Researcher: The target is dihydroneopterin aldolase from Sutterellaceae, with this sequence: MTLEELQLSCRRIYIEDLRLLARLGIYPHEIAAAQEILISASVWVDKKPLGEDIENTVSYATLAEIARRIVRSHHFLVETVVEEMIREIRVLPGVRAGRVDCRKTHAVTGADASGVEEFFLNEQ

The starting design is a 63-residue minibinder: GSSNIEFSEEVQKYIEAFKKVIKEAKENGSPFTKEKLESAAKFMKKRFGFSEEEVEEFLKELQ

Here is the predicted structure of the unmutated complex.
């Protein structure tokens, strides 16, 4: 499924720039102290009539809860946070594709942020 | 610090950092599991080339 096909046949449900404090990195100061990170996540789910039945769709609050829970634990790599989030969100009901982005806001002097972004496509 | 194995200054900084996060995790009701401690030791082994004795002493320092 291409991006154009996702845009035409799916709803995008997302959070953008969720600001969290996380112990993320390989340096002692990153292990010992939380730093500001930004997490964005998107899922593309089928465009079917939902009505008011919350059981038929993915809540963006669920995306935020997953992110908050994952970052409570220390992680050596930004990639690991992204991978753990993808593992959980790709199995949510109706998810055809998704994207996770995790950024450190203070890791590179002069940069507003640096981080890792990954897309996934659920086949079938 | 003052162990039988002489860890470098850089390793000692890691030990202090891990002690802090382990203490905070315990205080927040989510103590490090054995699996998490072993993951920290595996990271140190890969990064610093720890012997088995150094792995054991590192884990002892964190407990």
């Amino acid at each position: 499924m291409t991006l154009e096909e996702l845009q035409l046949s799916c709803r995008r449900i997302y959070i953008e720039d969720l600001r969290l404090l996380a112990r993320l990195g390989i340096y002692p100061h990153e292990i010992a102290a939380a730093q500001e990170i930004l997490i964005s996540a998107s899922v593309w789910v089928d465009k079917k009539p939902l009505g008011e039945d919350i059981e038929n769709t993915v809540s963006y609050a669920t995306l935020a809860e997953i992110a908050r829970r994952i970052v409570r634990s220390h992680h050596f790599l930004v990639e690991t946070v992204v991978e753990e989030m993808i593992r959980e969100i790709r199995v949510l009901p109706g998810v055809r594709a998704g994207r996770v982005d995790c950024r450190k806001t203070h890791a590179v002097t002069g940069a507003d942020a640096s981080g890792v972004e990954e897309f996934f496509l659920n086949e079938q | 610090g003052s162990s039988n194995i002489e860890f470098s200054e850089e390793v000692q900084k890691y030990i202090e950092a891990f002690k802090k996060v382990i203490k905070e995790a315990k205080e927040n009701g989510s103590p490090f599991t054995k699996e998490k401690l072993e993951s920290a030791a595996k990271f140190m082994k890969k990064r610093f080339g720890f012997s088995e004795e150094e792995v054991e002493e590192f884990l002892k320092e964190l407990q």

Modeller: Every structure and binding change here comes from a computed model of each variant's interface, not from measurement.

Researcher: With the starting design as the reference, what does K to V at position 13, in the binder's first helix, do?

Modeller: Predicted binding is essentially unchanged, so the mutation is not kept. The starting design has no reliable placement on the target, which leaves K13 without assignable contacts. In the variant, V13 rests against target P28. A small nonpolar side chain suits a proline ring, but the contact brings no evident advantage.

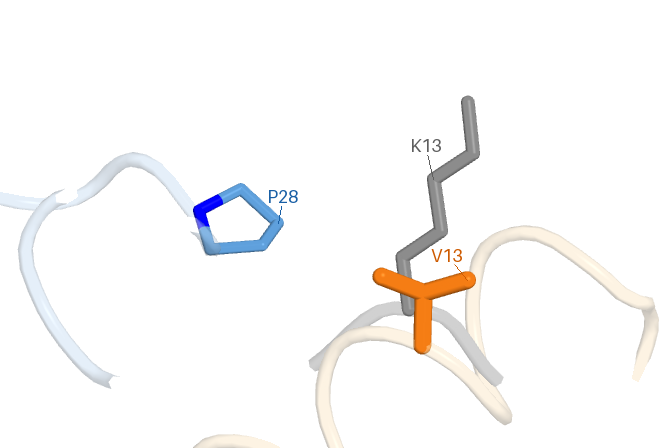
K to V at binder position 13 is shown with target P28, with the old side chain gray, the new one orange and the target residue blue. Here and below, any dashes link polar atoms that lie close in one sampled model; some don't hold up in repeat predictions, and the text doesn't count them.

Researcher: What about S to T at position 39, in the second helix?

Modeller: That is computed to be neutral. Threonine keeps the hydroxyl and adds a methyl group, but where the binder sits is uncertain with either residue.

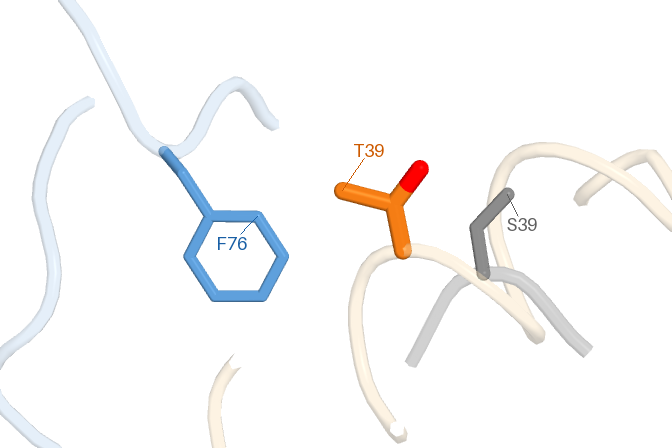
S to T at binder position 39 is shown with target F76.

Researcher: And E to I at position 24, in the first helix?

Modeller: Predicted binding stays about the same. A branched hydrocarbon replaces a negative charge, yet the binder still finds no definite orientation, so there are no contacts to compare.

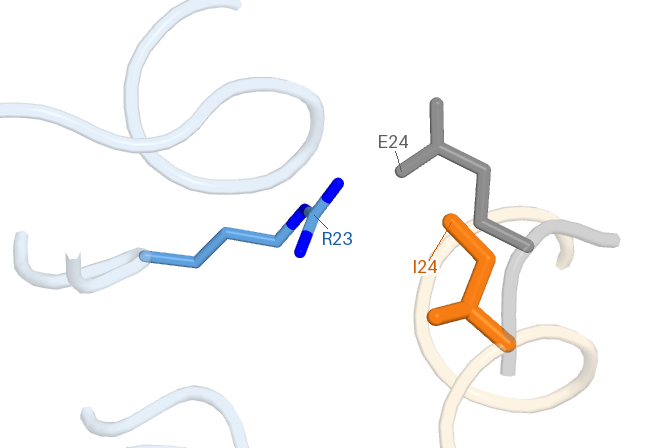
E to I at binder position 24 appears with target R23.

Researcher: How does K to R at position 42, in the second helix, fare?

Modeller: There is no predicted gain or loss. Arginine preserves the positive charge and offers more hydrogen-bond donors, but R42 makes no consistent contact with the target, which may be why they add nothing.

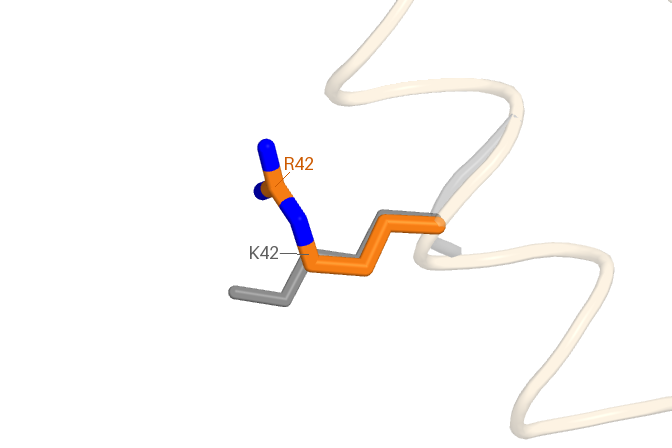
K to R at binder position 42 is shown with the old binder superimposed on the new pose and no target residue near enough to draw.

Researcher: What happens with its neighbour, F to Y at position 43?

Modeller: Predicted binding is much the same, and F43 stays. The phenylalanine has no dependable contacts in the reference, while Y43 lies against target I26. An aromatic ring is a reasonable partner for isoleucine, but the added hydroxyl shows no benefit.

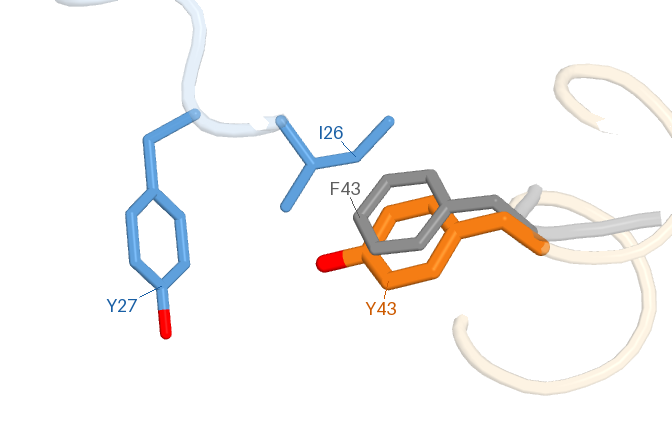
F to Y at binder position 43 is shown with target I26 and Y27, with the old binder overlaid on the new pose.

Researcher: Suppose a variant combines Y to Q at position 14 and F to W at position 18, in the first helix, with F to H at position 43.

Modeller: The combination is predicted to impair binding and is dropped. Positions 14 and 43 become more polar, and position 18 gets a larger ring. Lost nonpolar surface or crowding could be responsible, but neither design is placed reliably, and this variant cannot separate the three effects.

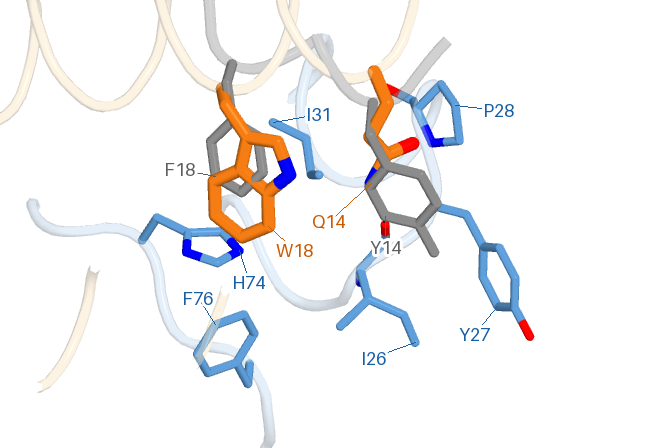
Y to Q at binder position 14 and F to W at position 18 are shown with target I26, Y27, P28, I31, H74 and F76.

Researcher: What about K to L at position 13 and A to D at position 17, in the first helix, with K to T at position 36 in the second?

Modeller: That gives a predicted loss, so the reference stands. The binder gives up two positive charges and gains a negative one, and aspartate is a poorer helix former than alanine. Any of these might matter. With the arrangement unresolved before and after, contacts cannot say which.

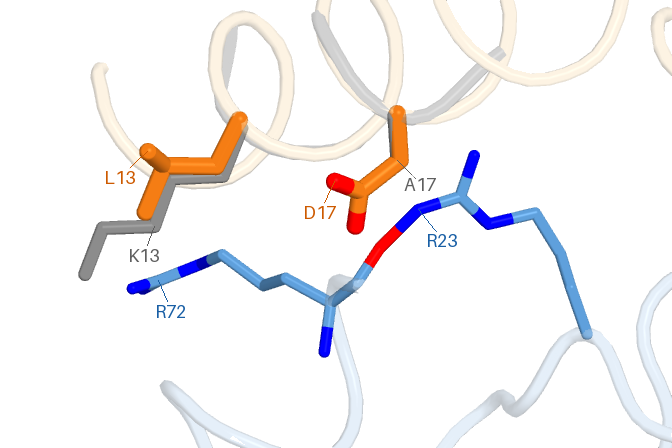
A to D at binder position 17 and K to L at position 13 appear with target R23 and R72, with the old binder overlaid on the new pose.

Researcher: What does Y to I at position 14 do alone?

Modeller: It is computed to be unfavorable. Neither design offers trustworthy contacts to explain this. Isoleucine is hydrophobic but lacks tyrosine's flat ring and hydroxyl, so I infer that nonpolar character alone is not enough here. Y14 stays.

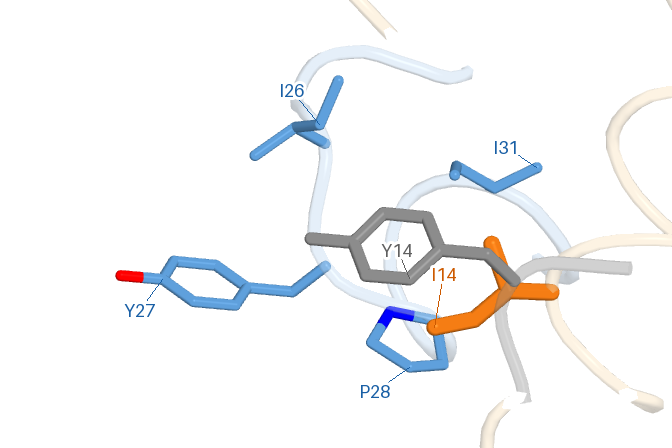
Y to I at binder position 14 is shown with target I26, Y27, P28 and I31.

Researcher: And S to G at position 3, in the loop near the binder's N terminus?

Modeller: Predicted binding is effectively unaltered. Glycine removes the side chain and gives the backbone more freedom, but the binder's location on the target remains unsettled.

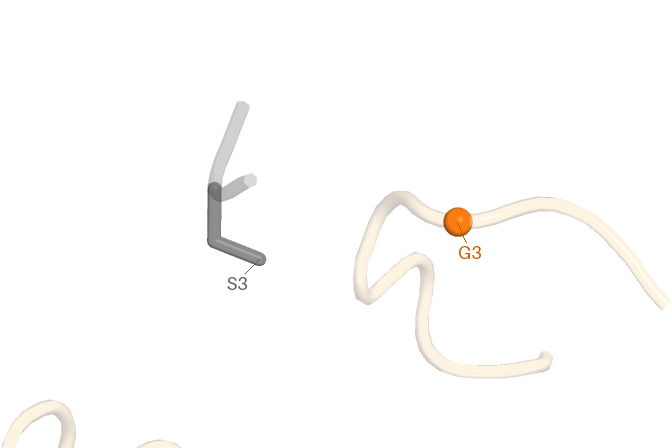
S to G at binder position 3 is shown with the old binder superimposed on the new pose and no target residue within drawing range.

Researcher: How does A to K at position 17 compare with the reference?

Modeller: It is predicted to destabilize the complex and is set aside. No reliable contacts are available for either residue. Lysine replaces a methyl group with a long, charged chain, and the earlier variant containing D17 also lost ground. This position may dislike charge or extra bulk, although the aspartate came with other mutations.

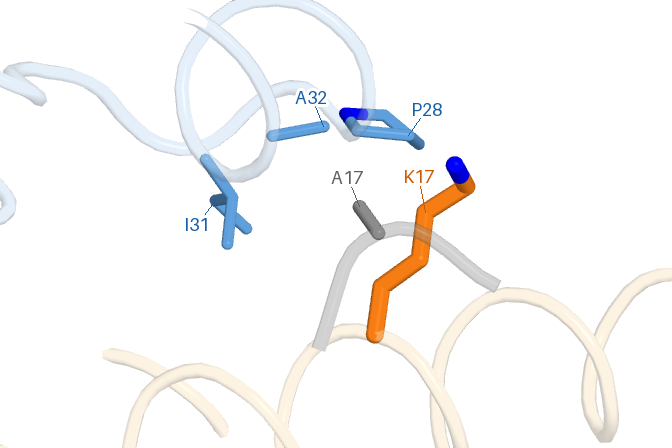
A to K at binder position 17 appears with target P28, I31 and A32.

Researcher: What does F to H at position 43 do by itself?

Modeller: It is computed to make little difference, and the placement is still doubtful with this smaller, more polar ring. That suggests the predicted loss in the earlier combination involved Q14, W18 or their interplay with H43. The starting design remains the reference.

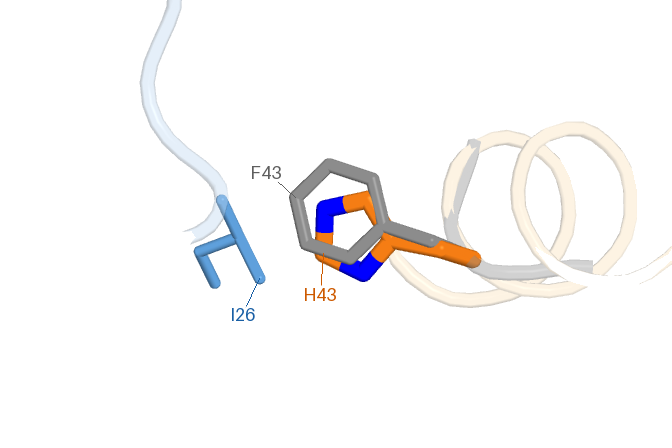
F to H at binder position 43 is shown with target I26, with the old binder overlaid on the new pose.

Researcher: What about K to R at position 19 and K to V at position 20, in the first helix, with S to E at position 39 in the second?

Modeller: Together they give a large predicted gain, and this variant becomes the reference. Where the starting design had no definable interface, binder V20 now sits against target A32, E39 just grazes target F76, and R19 has no lasting contact with the target.

Valine plausibly suits the small nonpolar surface of an alanine better than a flexible, charged lysine does. Still, none of the three mutations is isolated, so the credit belongs to the set, and all three carry forward.

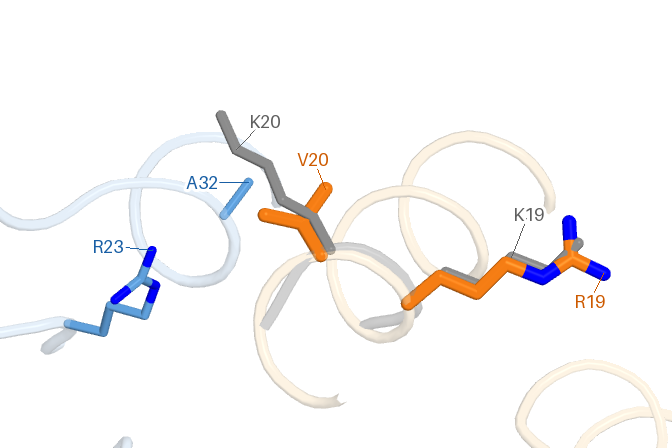
K to V at binder position 20 and K to R at position 19 are shown with target R23 and A32.

Researcher: On that reference, what does K to R at position 34, in the second helix, do?

Modeller: Predicted binding holds level, so K34 stays. Neither side chain engages the target consistently, and exchanging one positive residue for another at such a position would be expected to matter little.

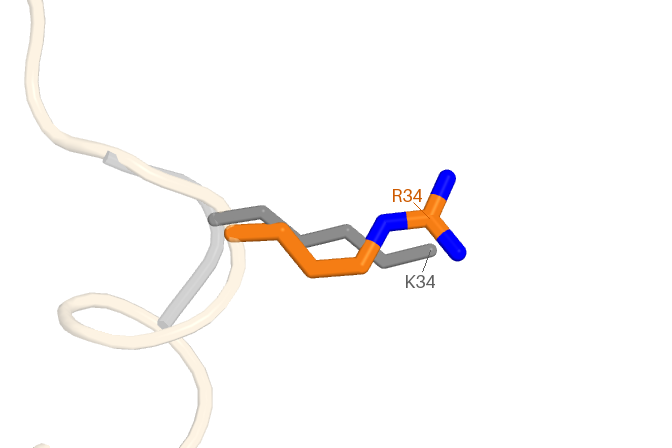
K to R at binder position 34 is shown with no target residue near enough to draw.

Researcher: And E to D at position 24?

Modeller: This mutation is predicted to improve binding, and it joins the reference. Both E24 and D24 form a salt bridge with R23, in a target loop, but aspartate is one methylene shorter. Nearby, binder V21 trades its contact with target R23 for one with target I31.

The shorter side chain may hold the charge pair with less flexibility, or let the helix settle differently. Isoleucine here was neutral, but in a design with no defined placement, so it says little about the value of this salt bridge.

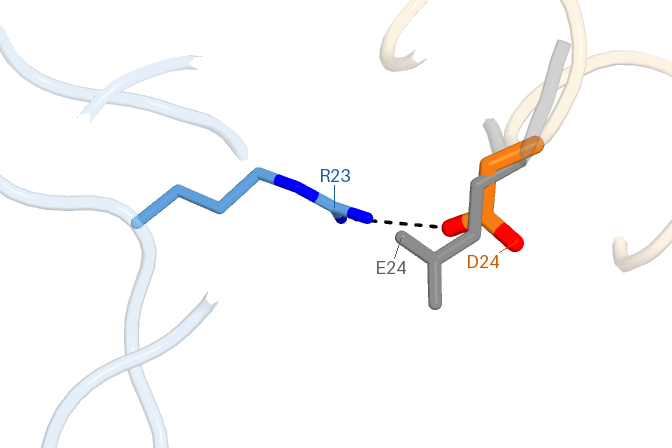
E to D at binder position 24 is shown with target R23.

Researcher: How does K to A at position 13 fare?

Modeller: It is computed to be neutral, and K13 is retained. Lysine and alanine both touch target P28, as valine did earlier. That contact seems to need only a little hydrocarbon, with no evident requirement for lysine's length or charge.

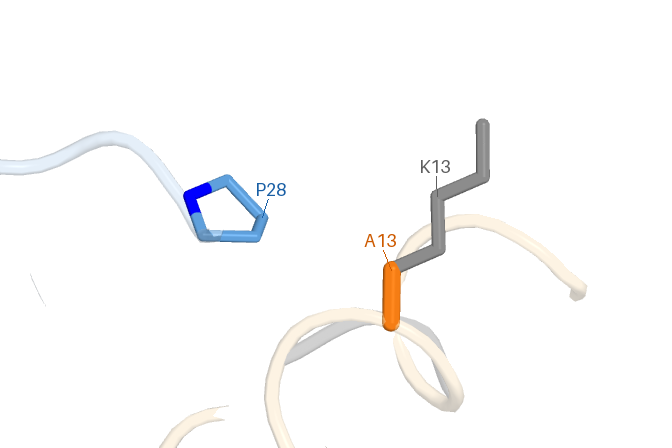
K to A at binder position 13 appears with target P28.

Researcher: What happens with V to L at position 21, in the first helix?

Modeller: Predicted binding is improved, making this variant the reference. V21 touches only target I31, whereas L21 lies against target R23, I31 and H74. Leucine is one carbon larger and branches farther from the backbone, which probably lets it span the space between the helical I31 and the two loop residues. It also tends to favor helices more than valine does. Binder A17 loses its contact with target A32, apparently an affordable cost.

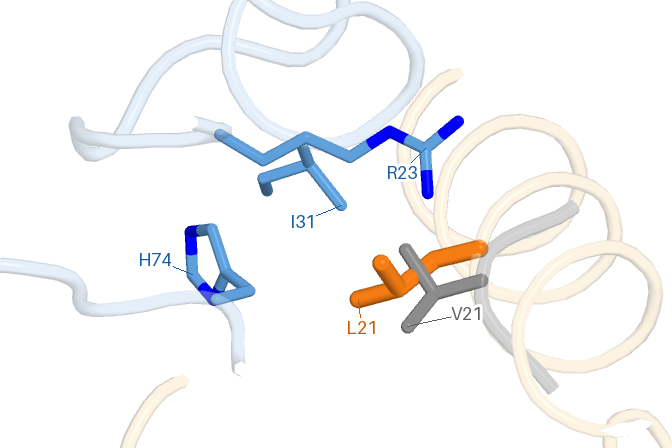
V to L at binder position 21 is shown with target R23, I31 and H74.

Researcher: And A to M at position 17?

Modeller: That produces a large predicted loss and is not kept. In the reference, A17 nestles against target P28 and I31. With M17, the binder can no longer be placed with confidence. Methionine is uncharged, so size is the simplest explanation that also fits the lysine and aspartate variants: the helix probably comes too close to the target here to admit a longer side chain.

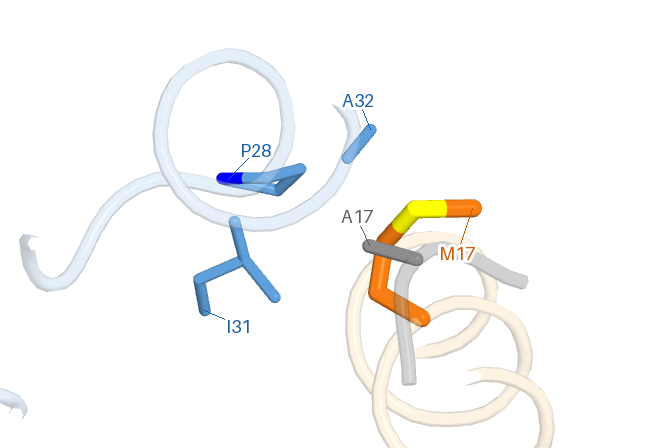
A to M at binder position 17 is shown with target P28, I31 and A32.

Researcher: Which design is best overall?

Modeller: It is the reference carrying K to R at position 19, K to V at position 20, V to L at position 21, E to D at position 24 and S to E at position 39. Its predicted binding is greatly improved over the start, and its interface is modelled with confidence.

Its sequence is: GSSNIEFSEEVQKYIEAFRVLIKDAKENGSPFTKEKLEEAAKFMKKRFGFSEEEVEEFLKELQ

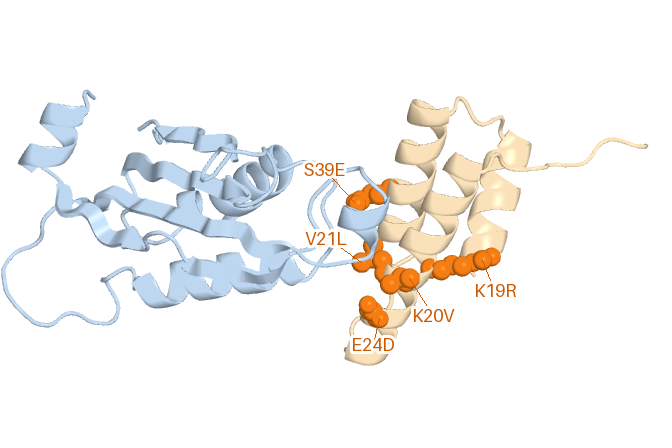
The whole final complex is shown with the target pale blue, the binder pale orange and the side chains that differ from the start as orange spheres.

Researcher: What does this target want from a binder?

Modeller: The predictions favor a helix with a closely fitted, mostly nonpolar face against target P28, I31, A32 and the neighbouring loops. Binder Y14 contacts target I26, Y27, P28 and I31 and hydrogen-bonds to the backbone of I26, which may explain why isoleucine is a poor substitute. Binder F18 covers target I31 and F76.

Along that face, the favored pattern is a tiny alanine at 17, a longer-reaching leucine at 21 and a short acidic residue at 24 to pair with target R23. Valine at 20 meets target A32, though its predicted benefit is established only together with binder R19 and E39. From the second helix, K36 hydrogen-bonds to the backbone of target H74, and F43 rests on target I26 and F76.

Binder position 13 appears tolerant, as does 43 among ring-bearing residues, although that evidence comes from the starting design alone. The predictions argue against replacing the tyrosine at 14 and, most strongly, against adding bulk at 17.